# A nanobody against a DUF541 domain-containing protein

Let's begin with the surface the nanobody covered: a largely acidic helix and the strand beside it, on a DUF541 domain-containing protein from Natrialbaceae.

Here is the target: MEFAVSRDGRALVTLHEGSDTTARDEARATFVDALEALEADGPIVEWEITHVEIHELPTAPFEPYTVELAFVATVVVEADSADRAVNAGATTIDEALAAADVGTISYTSAPTASAG

And here is the starting nanobody: DVQLQESGGGLVQAGGSLRLSCAASGSISSFYGMGWWRQAPGKEREFVARINSYGSIDLADSVKGRFTISIDSAENTLALQMNRLKPEDTAVYYCFAYSDRKYWGQGTQVTVSS

Predicted structure:
């Protein structure tokens, strides 16, 4: 049985260039391009960026910006139950995002599964 | 409220060409990229081509050398030029565009007869 497994997370992306007005857009574009590549060549079937904020402002000239992006990512897995789907899906999402190497990833919700 | 509409599909003999177009309701300059997926009956969807806002192009191995993707900013359209078509290219072709999320078109049928 196929399940759609979704997980909310956040990514911290470091930018060595930019300004208070461009940093959010630059981090967003970088992260979204990486998510799209994962969908094309990997297990992510759907994603959405839900929020973008500057995480840390530079304290001196030419220091990098750190930008936080909140996102949702979804995979499809084959499992015997929703509980097994949640575990398999969470692992799949974590491995895919770790492989993309686009920033520091953490997860902000328990994964959820729905029969598809 | 983004809408994508494909056109240019149809029936063509093997070895022939088709040009697909995808019109967007909003400015395509607001997207980080656009592209095409396809799905043949009874098969899983397959990535075909993508072009991002920097002009970087990614093509599936199965279509390299035969398909070309481009954006016409003046007409606000995405195009897929498909040359040397094979029966295995038969599918519904879906336009997509992405920003903070992905948007999909309705699909256009391409049928390649032997």
């Amino acid at each position: 049985m196929e399940f759609a497994v979704s997980r909310d997370g956040r990514a911290l992306v470091t930018l060595h260039e930019g300004s208070d007005t461009t940093a959010r857009d630059e981090a967003r574009a970088t992260f979204v391009d990486a998510l799209e590549a994962l969908e094309a060549d990997g297990p992510i079937v759907e994603w959405e960026i839900t929020h973008v904020e500057i995480h840390e402002l530079p304290t001196a000239p030419f220091e990098p910006y750190t930008v936080e992006l909140a996102f949702v990512a979804t995979v499809v897995v084959e499992a015997d139950s929703a509980d097994r789907a949640v575990n398999a899906g969470a692992t799949t999402i974590d491995e895919a995002l770790a492989a993309a190497d686009v920033g520091t990833i953490s997860y902000t919700s328990a994964p959820t599964a729905s029969a598809g | 409220d983004v809408q994508l509409q494909e056109s240019g599909g149809g029936l063509v003999q093997a070895g022939g060409s088709l040009r697909l177009s995808c019109a967007a309701s909003g400015s395509i300059s607001s997207f980080y990229g656009m592209g095409w997926w396809r799905q043949a009956p009874g098969k899983e969807r397959e990535f075909v081509a993508r072009i991002n806002s920097y002009g970087s192009i990614d093509l599936a191995d199965s279509v390299k050398g035969r398909f070309t993707i481009s954006i016409d900013s003046a007409e606000n359209t995405l195009a897929l030029q498909m040359n040397r078509l094979k029966p295995e290219d038969t599918a519904v072709y879906y336009c997509f565009a992405y920003s903070d999320r992905k948007y999909w078109g309705q699909g256009t049928q391409v049928t390649v007869s032997s």

Numbering runs sequentially along each chain, without an antibody scheme. The target's helix presented D25, E26, R28, A29, V32, D33, E36, A37, E39 and A40, and its strand offered V45, W47, E48 and I49.

Every structure and every shift in binding you will hear about was computed, not measured. Each round changed the parent sequence, meaning the best nanobody up to that point, and was judged against it.

## Round 1: Y98R

The prediction placed Y98R below the parent sequence. This CDR3 tyrosine had rested against the target's V32, E36 and W47 and hydrogen-bonded to D33. With arginine, no reliable binding arrangement emerged, so there were no new contacts to explain the drop.

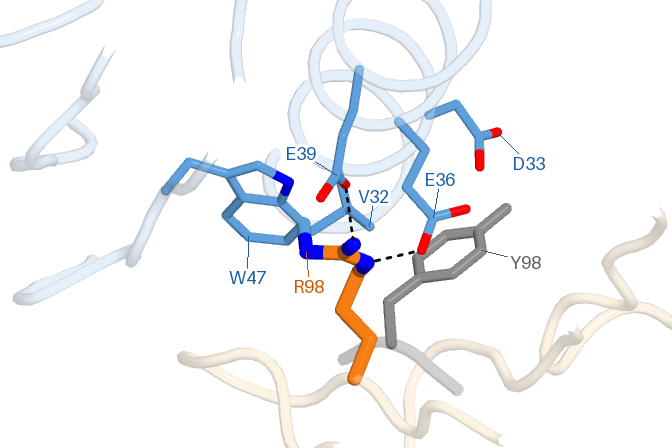
Y98R with target V32, D33, E36, E39 and W47, showing the old side chain in gray, the new in orange and target residues in blue. Each close-up shows one of several predicted models, with close polar atoms joined by dashes; only those that persist from model to model count as bonds in the text.

## Round 2: Y98T

With Y98T introduced, predicted binding improved greatly. Threonine touched the same three target residues, but its hydrogen bond went to E36 instead of D33, while the binder's F96 lost contact with E36. Perhaps the ring had been an awkward fit, or E36 was the better partner. We carried T98 forward.

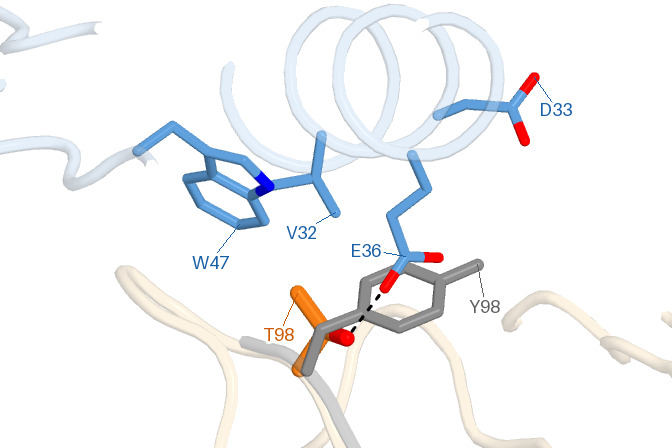
Y98T with target V32, D33, E36 and W47.

## Round 3: Y54K

Once Y54K was made, modelled recognition of the target improved. The CDR2 tyrosine had only grazed the target's E26 and A29, whereas lysine formed a salt bridge with E26. A nearly idle position had apparently found a complementary charge, and K54 joined the parent sequence.

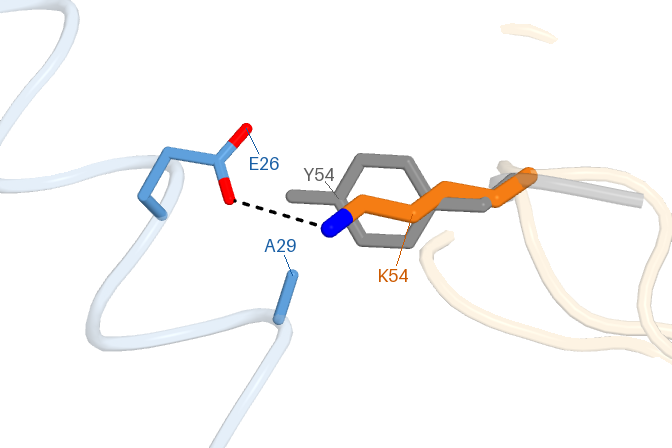
Y54K with target E26 and A29.

## Round 4: Y32H

Y32H against the parent sequence: weaker, by prediction. In CDR1, histidine lay against the target's R28, A29 and V32, just as tyrosine had. Elsewhere, the binder's framework E44 came near the target's E2, a pairing of like charges, but the contacts offered no clear explanation.

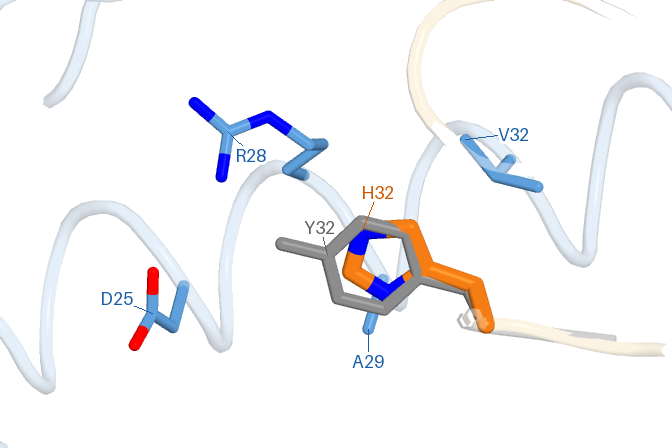
Y32H with target D25, R28, A29 and V32.

## Round 5: N52Q

N52Q was expected to lower affinity sharply. Both amides at this CDR2 position hydrogen-bonded to the target's D33, and the binder's Y32 even gained a hydrogen bond to R28. But two salt bridges vanished: binder R50 to target D33, and binder K102 to target E36. The extra methylene may have nudged these neighbours out of register.

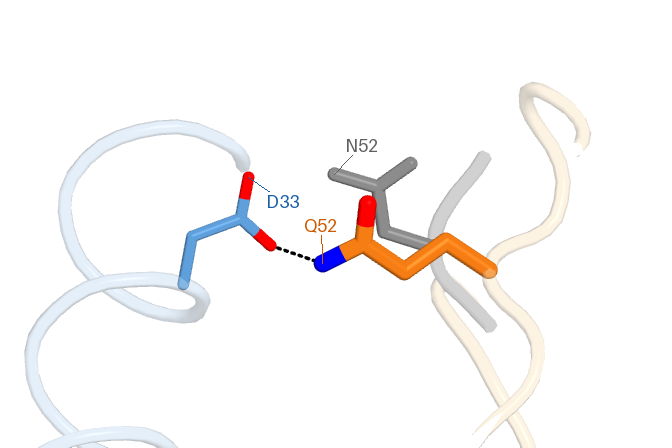
N52Q with target D33.

## Round 6: Y32F and D100K

The calculation put Y32F with D100K far below the parent sequence. The binder's D100, in CDR3, had formed a salt bridge with the target's R28 and paired backbone to backbone with I49. Now the nanobody docked differently, with F32 against the target's V45 and E46, and K100 against E2, V76 and G116. Reversing the charge beside R28 was a plausible cause, though the two changes could not be separated.

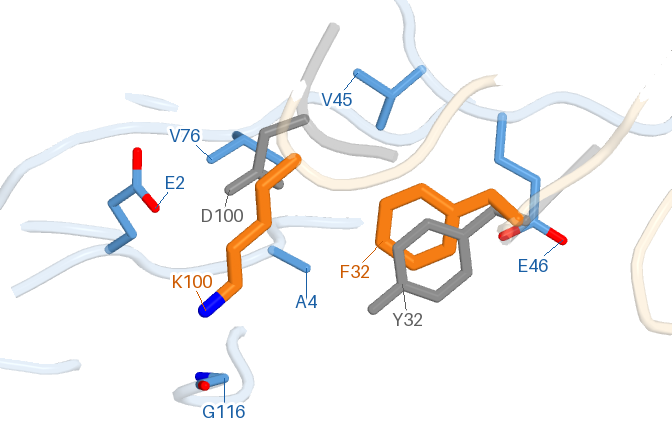
Y32F and D100K, with the old binder laid onto the new pose, and target E2, V45, E46, V76 and G116.

## Round 7: R101Q

When R101Q went into CDR3, predicted binding weakened. Arginine had leaned on the target's E48, while glutamine merely brushed W47 and E48. Losing a positive charge beside a glutamate may have mattered.

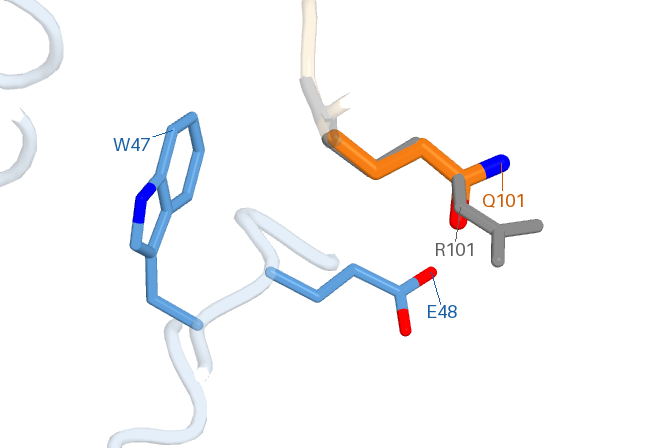
R101Q with target W47 and E48.

## Round 8: Y32R

With Y32R in place, computed recognition deteriorated badly. Arginine reached the target's D25 for a salt bridge and still touched A29, but it gave up tyrosine's packing against R28 and V32 and brought its charge close to R28. Repulsion and lost packing probably outweighed the new bridge.

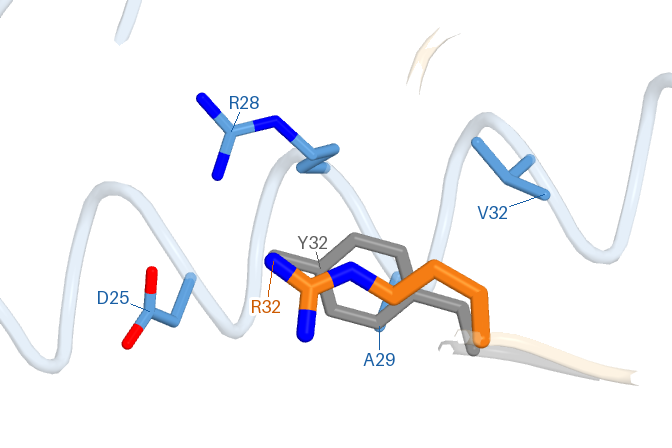
Y32R with target D25, R28, A29 and V32.

## Round 9: K54R and S99N

K54R plus S99N against the parent sequence: about equivalent in the prediction. Arginine kept the salt bridge to the target's E26 and added one to D33. In CDR3, asparagine only skimmed the target's V32 and W47, as serine had. The extra bridge brought no net gain in this pairing, so we kept neither change.

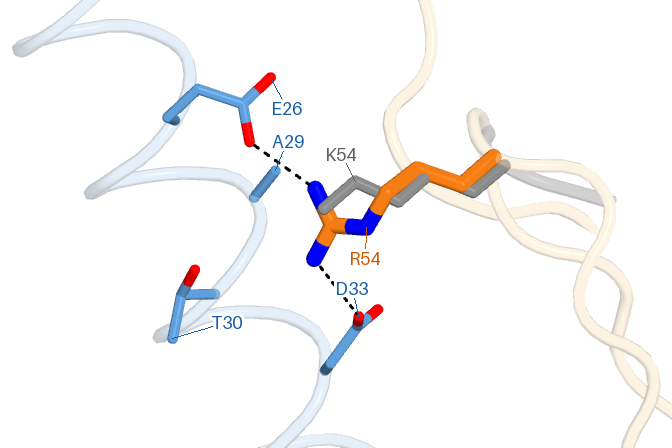
K54R with target E26, A29, T30 and D33.

## Round 10: Y32K

Y32K was expected to leave affinity roughly intact. Like arginine, lysine bridged to the target's D25, but it preserved tyrosine's packing on R28, A29 and V32. That may be why the two positive residues fared so differently. The parent sequence kept its tyrosine.

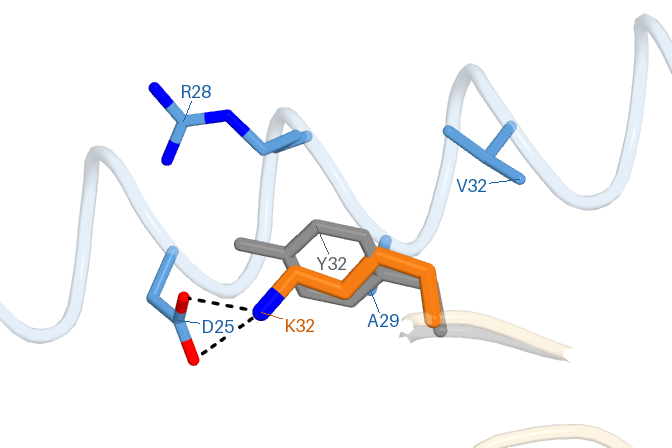
Y32K with target D25, R28, A29 and V32.

## Round 11: Y32D

The prediction placed Y32D about level with the parent sequence. Aspartate still touched the target's A29 and V32 and formed a salt bridge with R28. Meanwhile, the binder's D100 lost its own bridge to R28 and its packing against I49. It looked like an even trade, and tyrosine stayed.

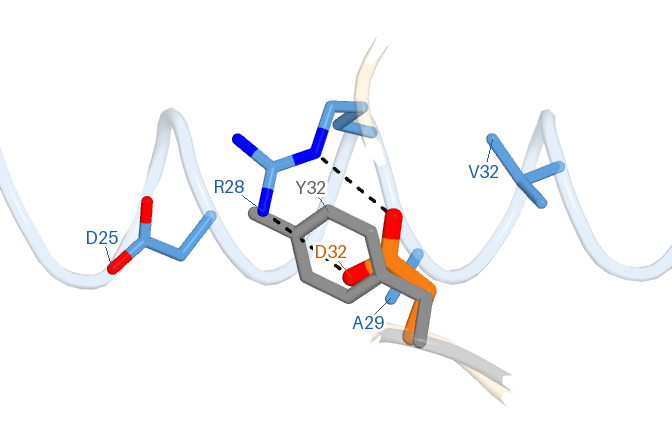
Y32D with target D25, R28, A29 and V32.

## Round 12: R101S

On introducing R101S, modelled binding weakened greatly. Serine still touched the target's E48, as arginine had, so the contacts did not explain the loss. Both neutral replacements had now fallen short, suggesting that positive charge helped near this acidic surface.

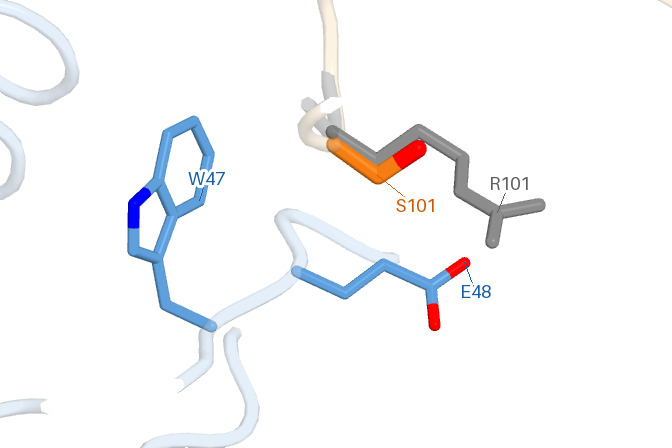
R101S with target W47 and E48.

## Round 13: T98R and S99T

When T98R and S99T were made together, predicted recognition improved. Arginine retained contact with the target's V32 and W47, replaced threonine's hydrogen bond to E36 with salt bridges to E36 and E39, and hydrogen-bonded to the backbone of W47. T99 hardly reached V32. The binder's R50 lost its bridges to the target's D33 and E36 but settled against A37.

Remember that arginine at 98 had done worse in round 1, with different residues at 54 and 99 and a different parent sequence to beat. Context evidently mattered, so the credit belongs to the pair. We carried both forward.

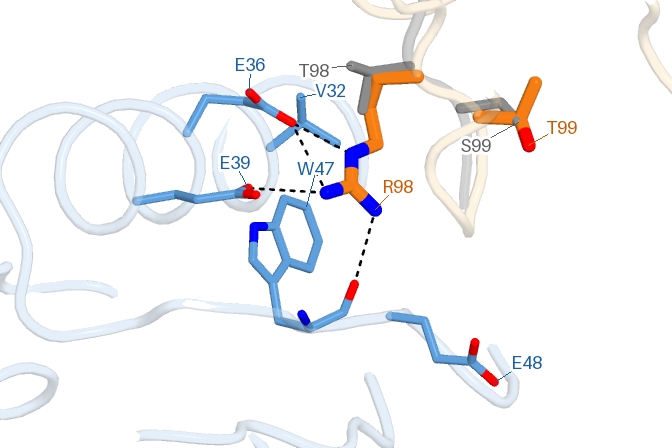
T98R and S99T with target V32, E36, E39, W47 and E48.

## Round 14: R98L and D100E

R98L plus D100E against the parent sequence: far weaker, as computed. Leucine nestled against the target's V32, E36 and W47 but could supply neither arginine's salt bridges nor its hydrogen bond. Glutamate held on to the target's I49 but lost R28. The binder's Y32 also lost a hydrogen bond to D25, and R50 left A37. The missing polar contacts probably hurt, though neither change was tested alone.

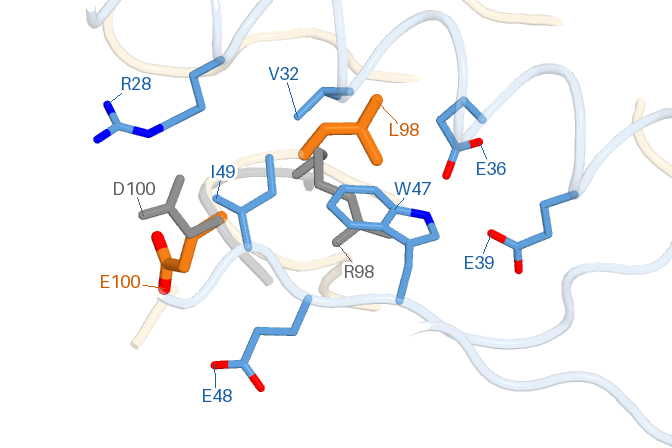
R98L and D100E with target R28, V32, E36, E39, W47 and I49.

## Round 15: R98Y and D100Y

R98Y with D100Y was expected to reduce affinity severely. Tyrosines replaced the charged residues that had bridged to the target's E36, E39 and R28, and no dependable pose was found. Lost charge or added bulk could have been responsible.

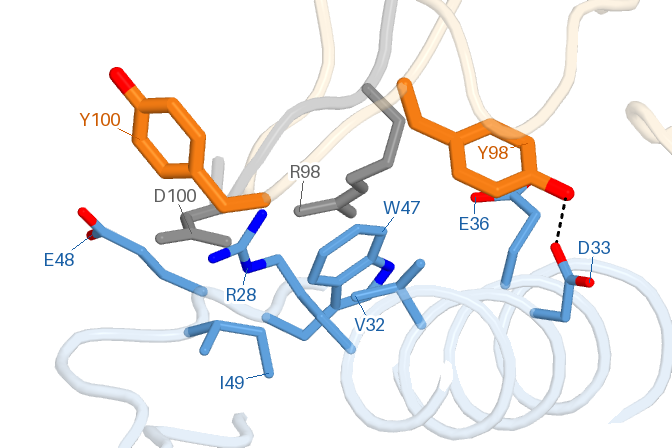
R98Y and D100Y with target R28, V32, E36, W47 and I49.

## Round 16: R50K

The calculation ranked R50K far below the parent sequence. In CDR2, arginine had pressed against the target's E36 and A37, which lysine scarcely reached. The binder's N52 also lost hold of the target's D33, and Y32 lost its hydrogen bond to D25. Since the charge was unchanged, arginine's reach and broad, flat tip probably mattered.

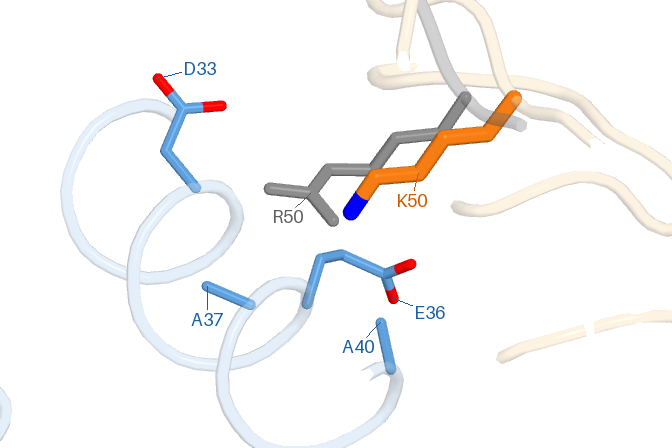
R50K with target D33, E36, A37 and A40.

## What this target wants

The best design came from round 13 and differed from the start by Y54K, Y98R and S99T. It was predicted to bind far better than the starting nanobody, with a confidently modelled interface.

Here is its sequence: DVQLQESGGGLVQAGGSLRLSCAASGSISSFYGMGWWRQAPGKEREFVARINSKGSIDLADSVKGRFTISIDSAENTLALQMNRLKPEDTAVYYCFARTDRKYWGQGTQVTVSS

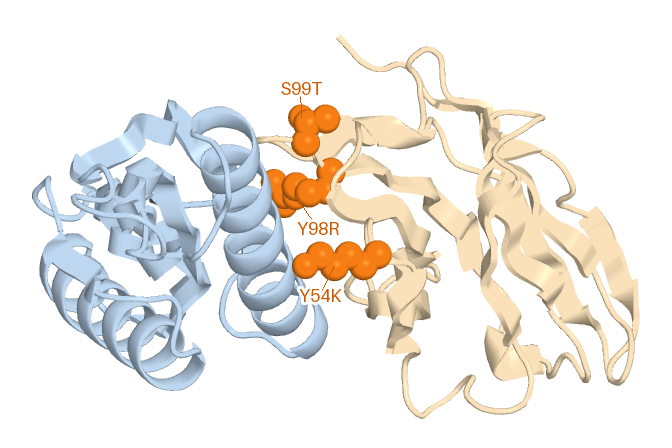
The final complex, with the target pale blue, the binder pale orange and side chains that differ from the start as orange spheres.

So what should you take home? The predictions favored positive side chains along the acidic helix: binder K54 at target E26, R98 and K102 at E36 and E39, and framework R45 at E39. Arginine at 98 succeeded alongside K54 and T99, and threonine was a useful alternative to the original tyrosine. They also favored keeping arginine at 50 and 101, and the short asparagine at 52 for the target's D33.

The target's R28 was the positive exception, met by the binder's D100, whose backbone also paired with I49. Every design that replaced D100 fared far worse, though always with a second change. At binder position 32, tyrosine, lysine and aspartate did about equally well, each covering the target's A29 and V32. Framework W37 and F47, never varied, covered the target's A40.

The predictions argued against histidine or arginine at 32, a longer amide at 52, and glutamine or serine at 101. They also discouraged assuming that matching charge is enough: even lysine for arginine at 50 came at a large predicted cost.